# Supplementary Note: A Nanobody Interface on the Acidic Helices of Thymidylate Kinase

The target is thymidylate kinase from Bacillaceae, an enzyme that phosphorylates dTMP to dTDP; the chain used here may be one domain of it.

Target sequence: MIIIALEGLDKSGKKSQADKLHEALYERGYNVEQSEFHRYDTPTGGLIRQFLDGEYNPGQLAIECIMAADKYAQLNWFEELAEKLDVLILDRYLVSQLVYSTANGVDIDFTANLLDRMPEPNFQIFLDIEPEESMKRKGKHGENDKYESDKELLTRARDLYLRYMKLEEEDGNAMILDGTLAVEELHQQILERTLSLLTESKGE

The binder is a nanobody of 113 residues, numbered sequentially along the chain shown.

Starting design: EVQLVESGGGVVQPGGSLRLSCVASRITVENRSMAWYRQTPGNQRDWLATIKNGDFTNYADSVKGRFTVSRDNAKNTVYLQMNSLRPEDTALYYCRDRLTGYWGQGTLVTVSS

A model of the two together, with the target as the first chain:
């Protein structure tokens, strides 16, 4: 099973690109599933939703631990999927937590040590947009969560994403794309890279 | 802060072998995704090998079958065993913690007759 993580600020087009990639792989006969972090329909995911909505305020270190636990709660499910799937597409994964925790002043080593038992993605796609673009697309007042409404946080998060993803791109483990490009243009680049990875995986 | 210290570089003849070491501090290398890279002057760093959780390994095609990545958890150290060395393997070799993105300072390998 190949894990592909889609990363970026909110409103960068991750959901649209996940859906298009899923459909294109399904049409080609691959066993594919998509999911997201966090798992808001679970007890840990519920706490994270309350935090993002401003209803639960346990402190940043506590929420980072809960976010890590929410990921670890999915390990058995990942093992089940690995027996069935060619591709798992994730809307946000490990790098999202590293980026936002660091942007909130948490030592990157703390968050990294929390996450170091999770399976790593085989490839990551960063859809880059400006913080202003992320903030515009949420729609009406009060619909943005705690992170989406903080421009300084989003600016730090974008800078951290770019620094991390540039290094991963040099390794062939990530692709940085301009999230303002046309949906179909982004899709074609993502699909081409994904099909290349699937060919390489078979050649192991 | 994470510190990675590479060692074991040196001068070796074509066909020779070297073992590089990467000693980590403030992280545990056990079950961590750690990688080796190399860089020649004027070029980008090239990925060579990764050791992942569960000791799964991946290699670049240019080194597959010649290089082996491993770790010693008791010493908190990652190794790169390099066999059948060629002049084109001459480079500065780096260890990286892939999750945090931290790099070591590098160790120089020179393969010359």
């Amino acid at each position: 099973m190949i894990i592909i993580a889609l990363e970026g600020l909110d409103k960068s087009g991750k959901k649209s690109q996940a859906d298009k990639l899923h459909e294109a792989l399904y049409e080609r006969g691959y066993n594919v599933e998509q999911s997201e972090f966090h798992r808001y329909d679970t007890p840990t995911g519920g706490l994270i939703r309350q935090f993002l909505d401003g209803e639960y305020n346990p402190g940043q270190l506590a929420i980072e631990c809960i976010m890590a636990a929410d990921k670890y709660a999915q390990l058995n499910w990942f093992e089940e999927l690995a027996e069935k799937l060619d591709v798992l597409i994730l809307d946000r994964y490990l790098v999202s937590q590293l980026v936002y925790s660091t942007a909130n002043g948490v030592d990157i080593d703390f968050t990294a040590n929390l996450l170091d038992r999770m399976p790593e993605p085989n490839f990551q796609i960063f859809l880059d947009i400006e913080p202003e673009e992320s903030m515009k697309r949420k729609g009406k007042h009060g619909e943005n969560d705690k992170y989406e409404s903080d421009k300084e946080l989003l600016t730090r998060a974008r800078d951290l994403y770019l620094r991390y993803m540039k290094l991963e791109e040099e390794d062939g483990n990530a692709m940085i794309l301009d999230g303002t490009l046309a949906v179909e243009e982004l899709h074609q680049q993502i699909l081409e890279r994904t099909l290349s990875l699937l060919t390489e995986s078979k050649g192991e | 802060e994470v510190q990675l210290v590479e060692s074991g570089g040196g001068v070796v003849q074509p066909g020779g072998s070297l073992r590089l070491s990467c000693v980590a501090s403030r992280i545990t290398v056990e079950n961590r995704s750690m990688a080796w890279y190399r860089q020649t002057p004027g070029n980008q760093r090239d990925w060579l090998a990764t050791i992942k959780n569960g000791d799964f390994t991946n290699y670049a095609d240019s080194v597959k079958g010649r290089f082996t990545v491993s770790r010693d958890n008791a010493k908190n150290t990652v190794y790169l065993q390099m066999n059948s060395l060629r002049p084109e393997d001459t480079a500065l070799y780096y260890c990286r913690d892939r999750l945090t993105g931290y790099w070591g300072q590098g160790t120089l390998v020179t393969v010359s007759s």

Every structure and every binding outcome below is computed, not measured, and any of them could be wrong.

## The starting pose

The starting design sits on a surface built mostly from target helices and rich in acidic residues: Asp109, Asp116, Glu168, Glu170 and Asp171, with Glu120 on a neighbouring loop. Arg117 is a basic exception, and Leu98, Ala112 and Leu167 offer small nonpolar patches.

The first binder loop (CDR1) places Arg32 against Asp116 and Ser33 against Glu120, the latter with a hydrogen bond. The third loop (CDR3) supplies two charged anchors: Arg96 forms a salt bridge with Asp171 and packs on Leu167, while Arg98 forms a salt bridge with Glu168, packs on Asn173 and makes a backbone hydrogen bond to Tyr164. Nearby, Leu99 covers Leu98 and Ala112, and Tyr102 lies on Ile108 and Asp109. From the framework, Tyr37 and Trp47 meet Asp171, and the backbone of Val2 bonds to Asp109. The second loop (CDR2) makes little steady contact.

Each design below is compared with the parent, meaning the best design so far. At the outset, that is the starting design.

## The first loop at Asp116

The first design combines Arg32→Tyr/Ser33→Lys/Thr100→Gly. With these mutations in place, binding is predicted to fall, and the parent stays. In the parent, Arg32 packs on Asp116, Ser33 bonds to Glu120, and Thr100 makes only slight contact with Ile108 and Ala112. The model gives no dependable placement for the replacements. Tyr32 gives up a positive charge beside an acidic residue, which may contribute, but the three mutations cannot be separated.

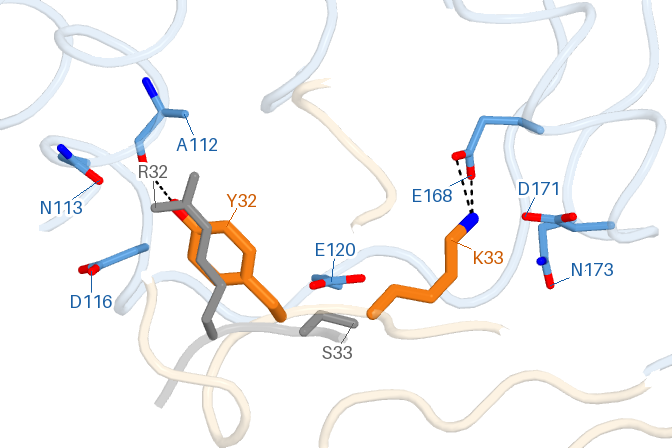
Close-up of Arg32→Tyr and Ser33→Lys, with the old side chains in gray, the new ones in orange and target residues including Asp116 and Glu120 in blue. Here and below, any dashes link polar atoms that lie close in one sampled model; the text goes by what most predictions agree on, which may be fewer bonds.

The next design carries Arg32→Asp/Tyr102→Thr. Engineered into the parent, this pair is predicted to loosen binding to the target, so the parent is unchanged. Arg32 loses its packing on Asp116, and Tyr102 its packing on Ile108 and Asp109; the new contacts are too uncertain to read. Asp32 would bring a negative charge towards Asp116, a likely source of repulsion, though the pair alone does not show which mutation matters.

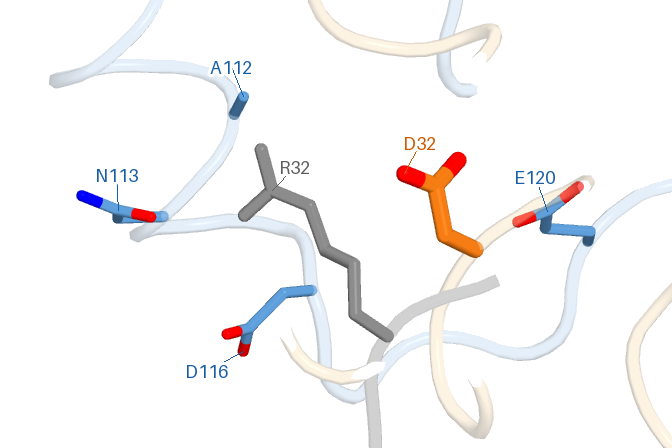
Close-up of Arg32→Asp, with target residues Ala112, Asn113, Asp116 and Glu120.

Arg32→Ile is tested alone. Checked in silico, it looks like a binder downgrade, and the parent remains in place. Arginine's packing on Asp116 is replaced by a side chain whose position cannot be trusted. Isoleucine is nonpolar and uncharged, so it probably suits an acidic neighbour less well than arginine does.

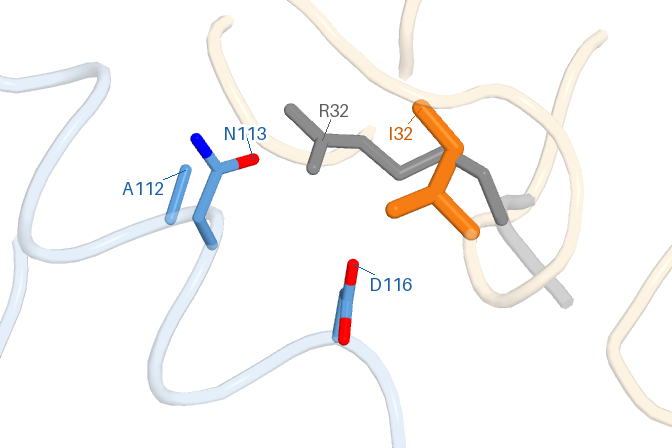
Close-up of Arg32→Ile, laid onto the parent's pose, with target residues Ala112, Asn113 and Asp116.

The next design pairs Arg32→Asn/Arg96→Tyr. With both in place, binding is predicted to stay level, and the parent is kept. Asn32 makes only light contact with Asp116 and Glu120, and Tyr96 touches Leu167 lightly without the salt bridge to Asp171. Elsewhere, Ile27 now packs on Asp116, Lys52 on Asn173 and Arg98 on Glu168. These gains may offset the losses, which would mean that arginine at 32 is not strictly required in every context.

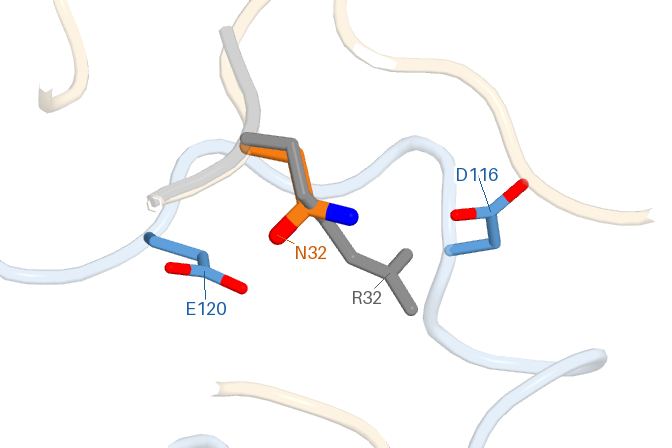
Close-up of Arg32→Asn, with the parent binder laid onto the new pose and target residues Asp116 and Glu120 shown.

## The charged anchor of the third loop

Arg98→Glu reverses the charge of a central anchor. Engineered into the parent, the mutation is predicted to loosen binding to the target, and the parent stands. Arg98 starts with a salt bridge to Glu168, packing on Asn173 and a backbone hydrogen bond to Tyr164; none of these can be confirmed for Glu98. The plainest inference is repulsion, since glutamate would place a negative charge near the negative Glu168.

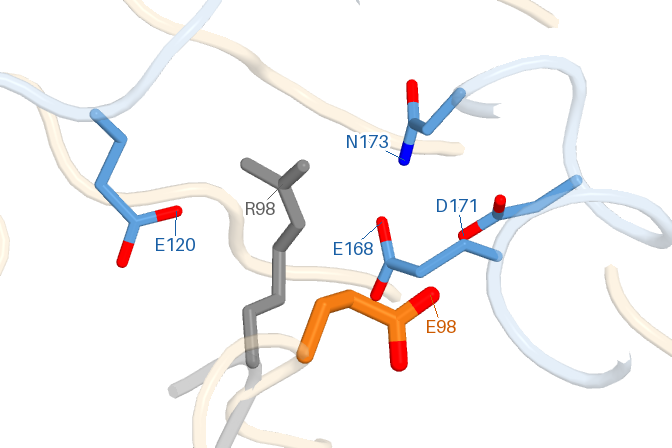
Close-up of Arg98→Glu, with target residues Glu120, Glu168, Asp171 and Asn173.

## The first loop and its surroundings

The next design joins Arg26→Lys/Asn53→Asp. Checked in silico, the pair looks like a binder downgrade, and the parent is retained. Arg26 only grazes Asn113 in the parent, and Asn53, in the second loop, has no steady target contact, so the old contacts explain little. Lys26 keeps the positive charge, whereas Asp53 adds a negative one to a binder facing an acidic surface. That may be the cost, but the pair does not prove it.

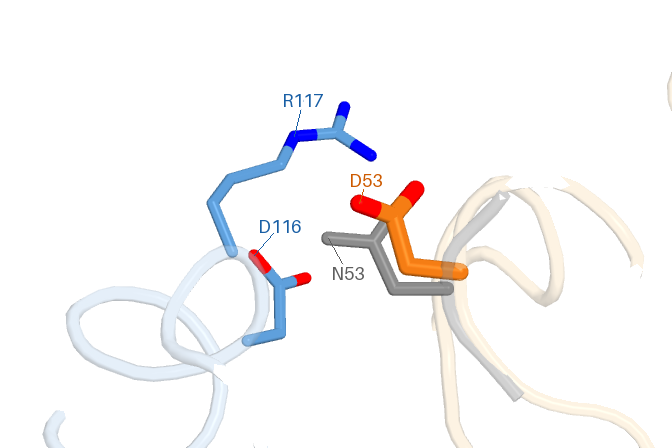
Close-up of Asn53→Asp, laid onto the parent's pose, with target residues Asp116 and Arg117.

Arg32→Asp now appears on its own. With it in place, binding is predicted to fall, and the parent does not change. The packing on Asp116 is again replaced by an unreliable placement. Like charges at 32 and 116 are the likely problem, and this single mutation shows that Asp32 is predicted to be harmful without any change at Tyr102.

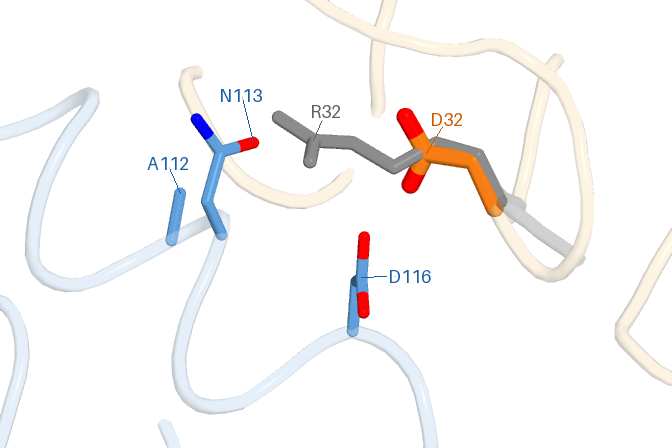
Close-up of Arg32→Asp, laid onto the parent's pose, with target residues Ala112, Asn113 and Asp116.

The next design carries Asn31→Asp/Arg32→Tyr/Leu99→Met. Engineered into the parent, the set is predicted to loosen binding to the target, leaving the parent as it was. Asn31 has no steady contact to lose, but Arg32 leaves Asp116 and Leu99 leaves Leu98 and Ala112, with no trustworthy replacement for either. The set removes one positive charge and adds a negative one, a poor trend near Asp116, but no single mutation can be blamed.

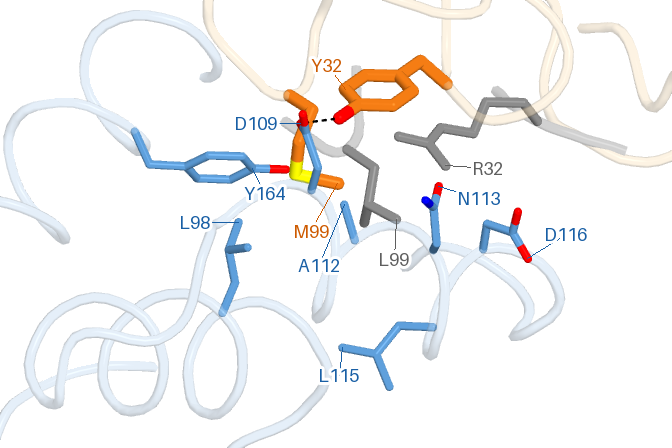
Close-up of Leu99→Met and Arg32→Tyr, with target residues including Leu98, Ala112 and Asp116.

## The nonpolar edge of the third loop

Lys52→Leu/Tyr102→Ala changes one residue in the second loop and one in the third. Checked in silico, the pair looks like a binder downgrade, and the parent holds. Lys52 merely brushes Asn122, while Tyr102 packs on Ile108 and Asp109. Alanine is much smaller than tyrosine and would cover less of that patch, and leucine removes a positive charge; either could contribute.

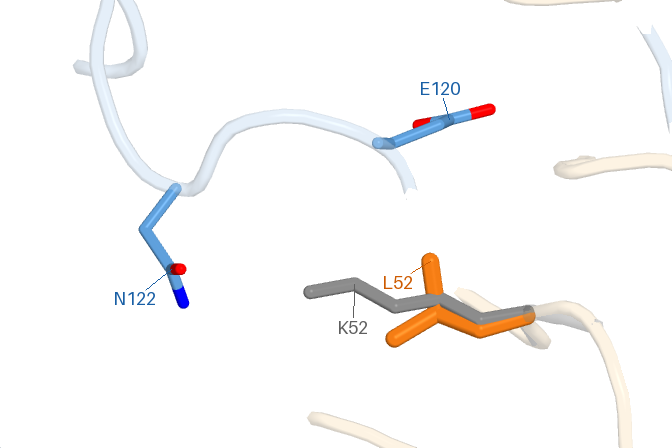
Close-up of Lys52→Leu, laid onto the parent's pose, with target residues Glu120 and Asn122.

Thr100→Ile/Tyr102→Thr alters two neighbours on the same patch. With both in place, binding is predicted to stay level, so the parent is not replaced. Thr100 has slight contact with Ile108 and Ala112, and Tyr102 packs on Ile108 and Asp109. The new placements are unreliable, so the contacts do not explain the even result. Added nonpolar surface at 100 might compensate for a smaller residue at 102.

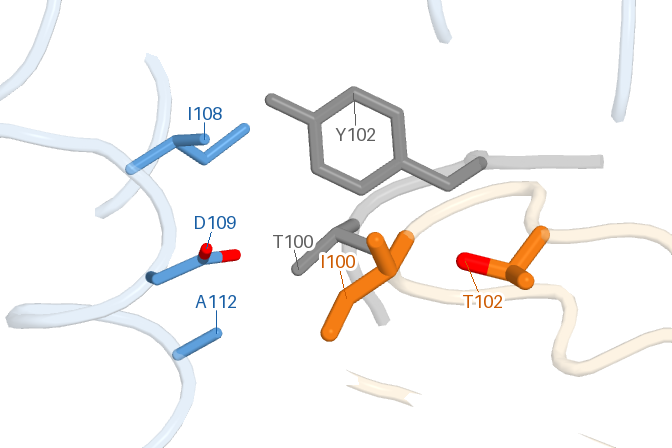
Close-up of Thr100→Ile and Tyr102→Thr, with target residues Ile108, Asp109 and Ala112.

The next design combines Glu30→Gln/Ser33→Tyr/Leu99→Ile. Engineered into the parent, the set is predicted to loosen binding to the target, and the parent stays. Glu30 lightly touches the oppositely charged Arg117, Ser33 bonds to Glu120, and Leu99 packs on Leu98 and Ala112. None of the replacements has a reliable position. Tyr33 is far bulkier than serine and may fit poorly, but its share of the loss is unknown.

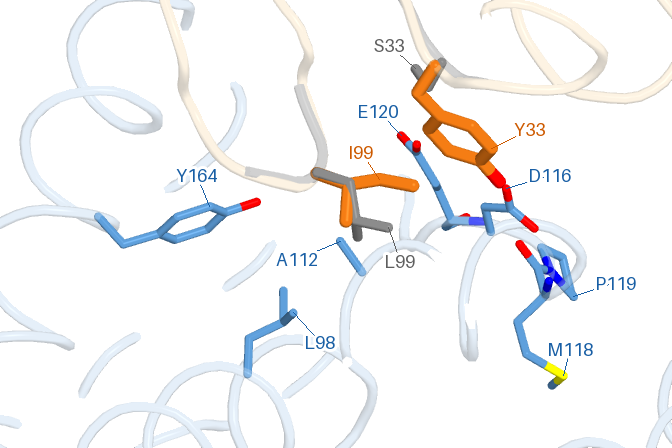
Close-up of Leu99→Ile and Ser33→Tyr, laid onto the parent's pose, with target residues including Leu98, Ala112 and Glu120.

## Position 31 of the first loop

Asn31→Tyr is a single mutation. Checked in silico, it looks like a large binder upgrade, and this design becomes the new parent. Asn31 has no steady target contact, whereas Tyr31 packs on Asp116 and Arg117. The whole pose shifts: Arg32 gains packing on Ala112, while Ser33 loses its packing on Glu120. Tyrosine's broad aromatic face probably suits the long side chain of Arg117, though the shift may contribute too.

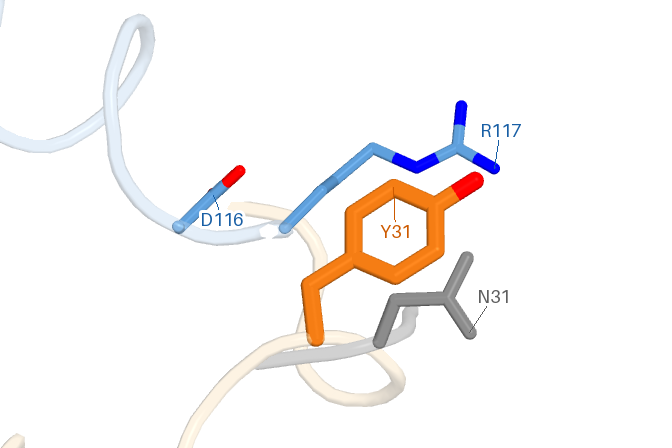
Close-up of Asn31→Tyr, with target residues Asp116 and Arg117.

## The second loop over Glu120

Lys52→Arg/Asn53→Lys/Gly54→Asp rewrites three adjacent residues. With them in place, binding is predicted to rise, and the design becomes the parent. Lys52 lightly touches Glu120; Arg52 reaches Glu120, Pro121 and Asn122, also lightly. Asn53 has no steady contact, but Lys53 bonds to the backbone of Asp116 and Met118 and packs on Glu120. Position 54 has no steady contact before or after. Lysine's positive charge beside Glu120 is a plausible benefit, although the mutations are not separated.

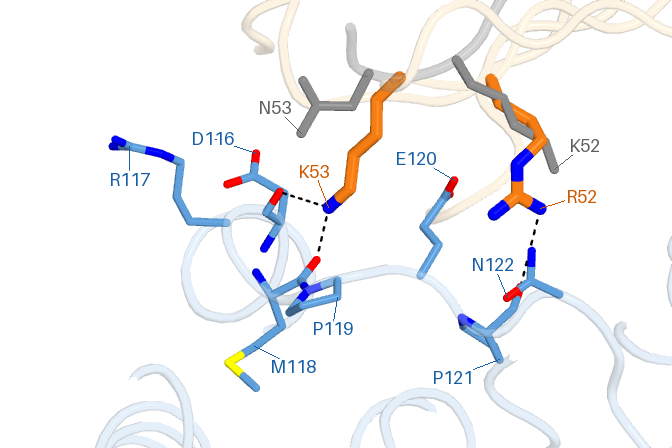
Close-up of Asn53→Lys and Lys52→Arg, with target residues including Asp116, Met118 and Glu120.

Ser33→Gly/Gly101→Ser touches the first and third loops. Engineered into the parent, the pair is predicted to tighten binding to the target, and it is carried forward as the new parent. Ser33 has a hydrogen bond to Glu120, and Gly33 keeps one through its backbone, so losing the side chain may cost little. Ser101 newly grazes Tyr164 and Leu167. Elsewhere, Trp47 packs on Glu170, Thr50 bonds to Asp171 and Arg52 packs on Glu120. Which mutation brings these gains is unresolved.

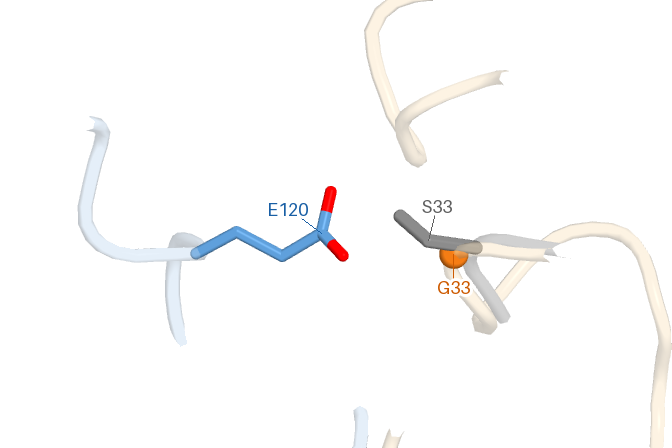
Close-up of Ser33→Gly, with target residue Glu120.

Lys53→Asn returns position 53 to its original residue in the improved context. Checked in silico, it looks like a wash, and the parent, with Lys53, is kept. Asn53 retains the bond to the backbone of Met118, its own backbone bond to Glu120 and its packing there, but loses the bond to the backbone of Asp116. Leu99 also loses its packing on Leu98. Both side chains are polar, which may be enough to hold most of this contact.

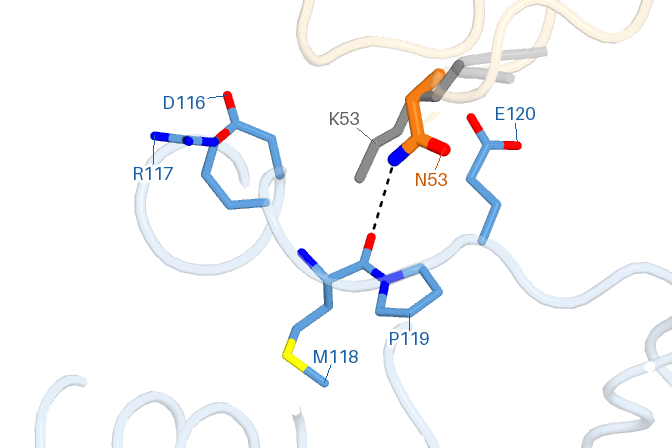
Close-up of Lys53→Asn, with target residues including Asp116, Met118 and Glu120.

## The final complex

The best design is therefore the one carrying Asn31→Tyr, Ser33→Gly, Lys52→Arg, Asn53→Lys, Gly54→Asp and Gly101→Ser. It is predicted to bind far better than the starting design, with a confidently modelled interface.

Final design: EVQLVESGGGVVQPGGSLRLSCVASRITVEYRGMAWYRQTPGNQRDWLATIRKDDFTNYADSVKGRFTVSRDNAKNTVYLQMNSLRPEDTALYYCRDRLTSYWGQGTLVTVSS

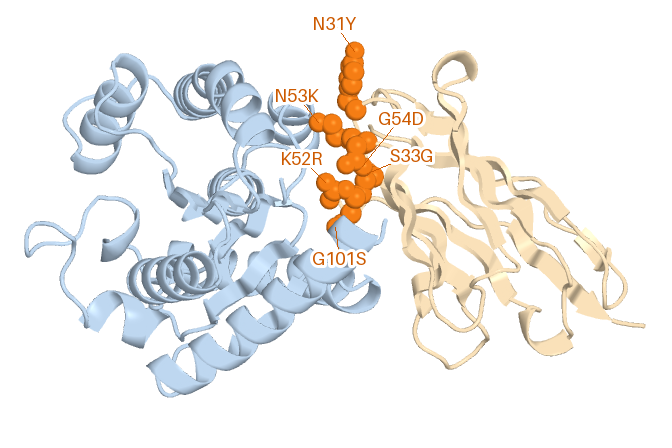
The whole final complex, with the target in pale blue, the binder in pale orange and the side chains that differ from the start as orange spheres.

## What this target wants from a binder

The predictions favor positive charge facing the acidic helices. In the final model, Arg32 pairs with Asp116, Arg96 with Glu168, and Arg98 with both Glu120 and Glu168. Aspartate at 32 and glutamate at 98 are each predicted to weaken binding alone, so acidic residues are best avoided there. Isoleucine at 32 also loses; asparagine holds level, but only alongside Arg96→Tyr.

Position 31 favors an aromatic residue: tyrosine, packed on Asp116 and Arg117, brings a large predicted gain by itself. Position 33 appears to accept glycine, whose backbone still reaches Glu120, while lysine and tyrosine appear only in weaker combinations.

In the second loop, polar residues that reach Glu120 and the nearby backbone look favorable. Arg52 and Lys53 arrive together in an improved design, yet asparagine at 53 later performs about as well, so lysine is an option rather than a requirement.

On the nonpolar edge, Leu99 covers Leu98 and Ala112, and Tyr102 covers Ile108 and Asp109. Keeping both is the cautious choice, since their replacements were tested only in combinations, and one with Thr102 held level.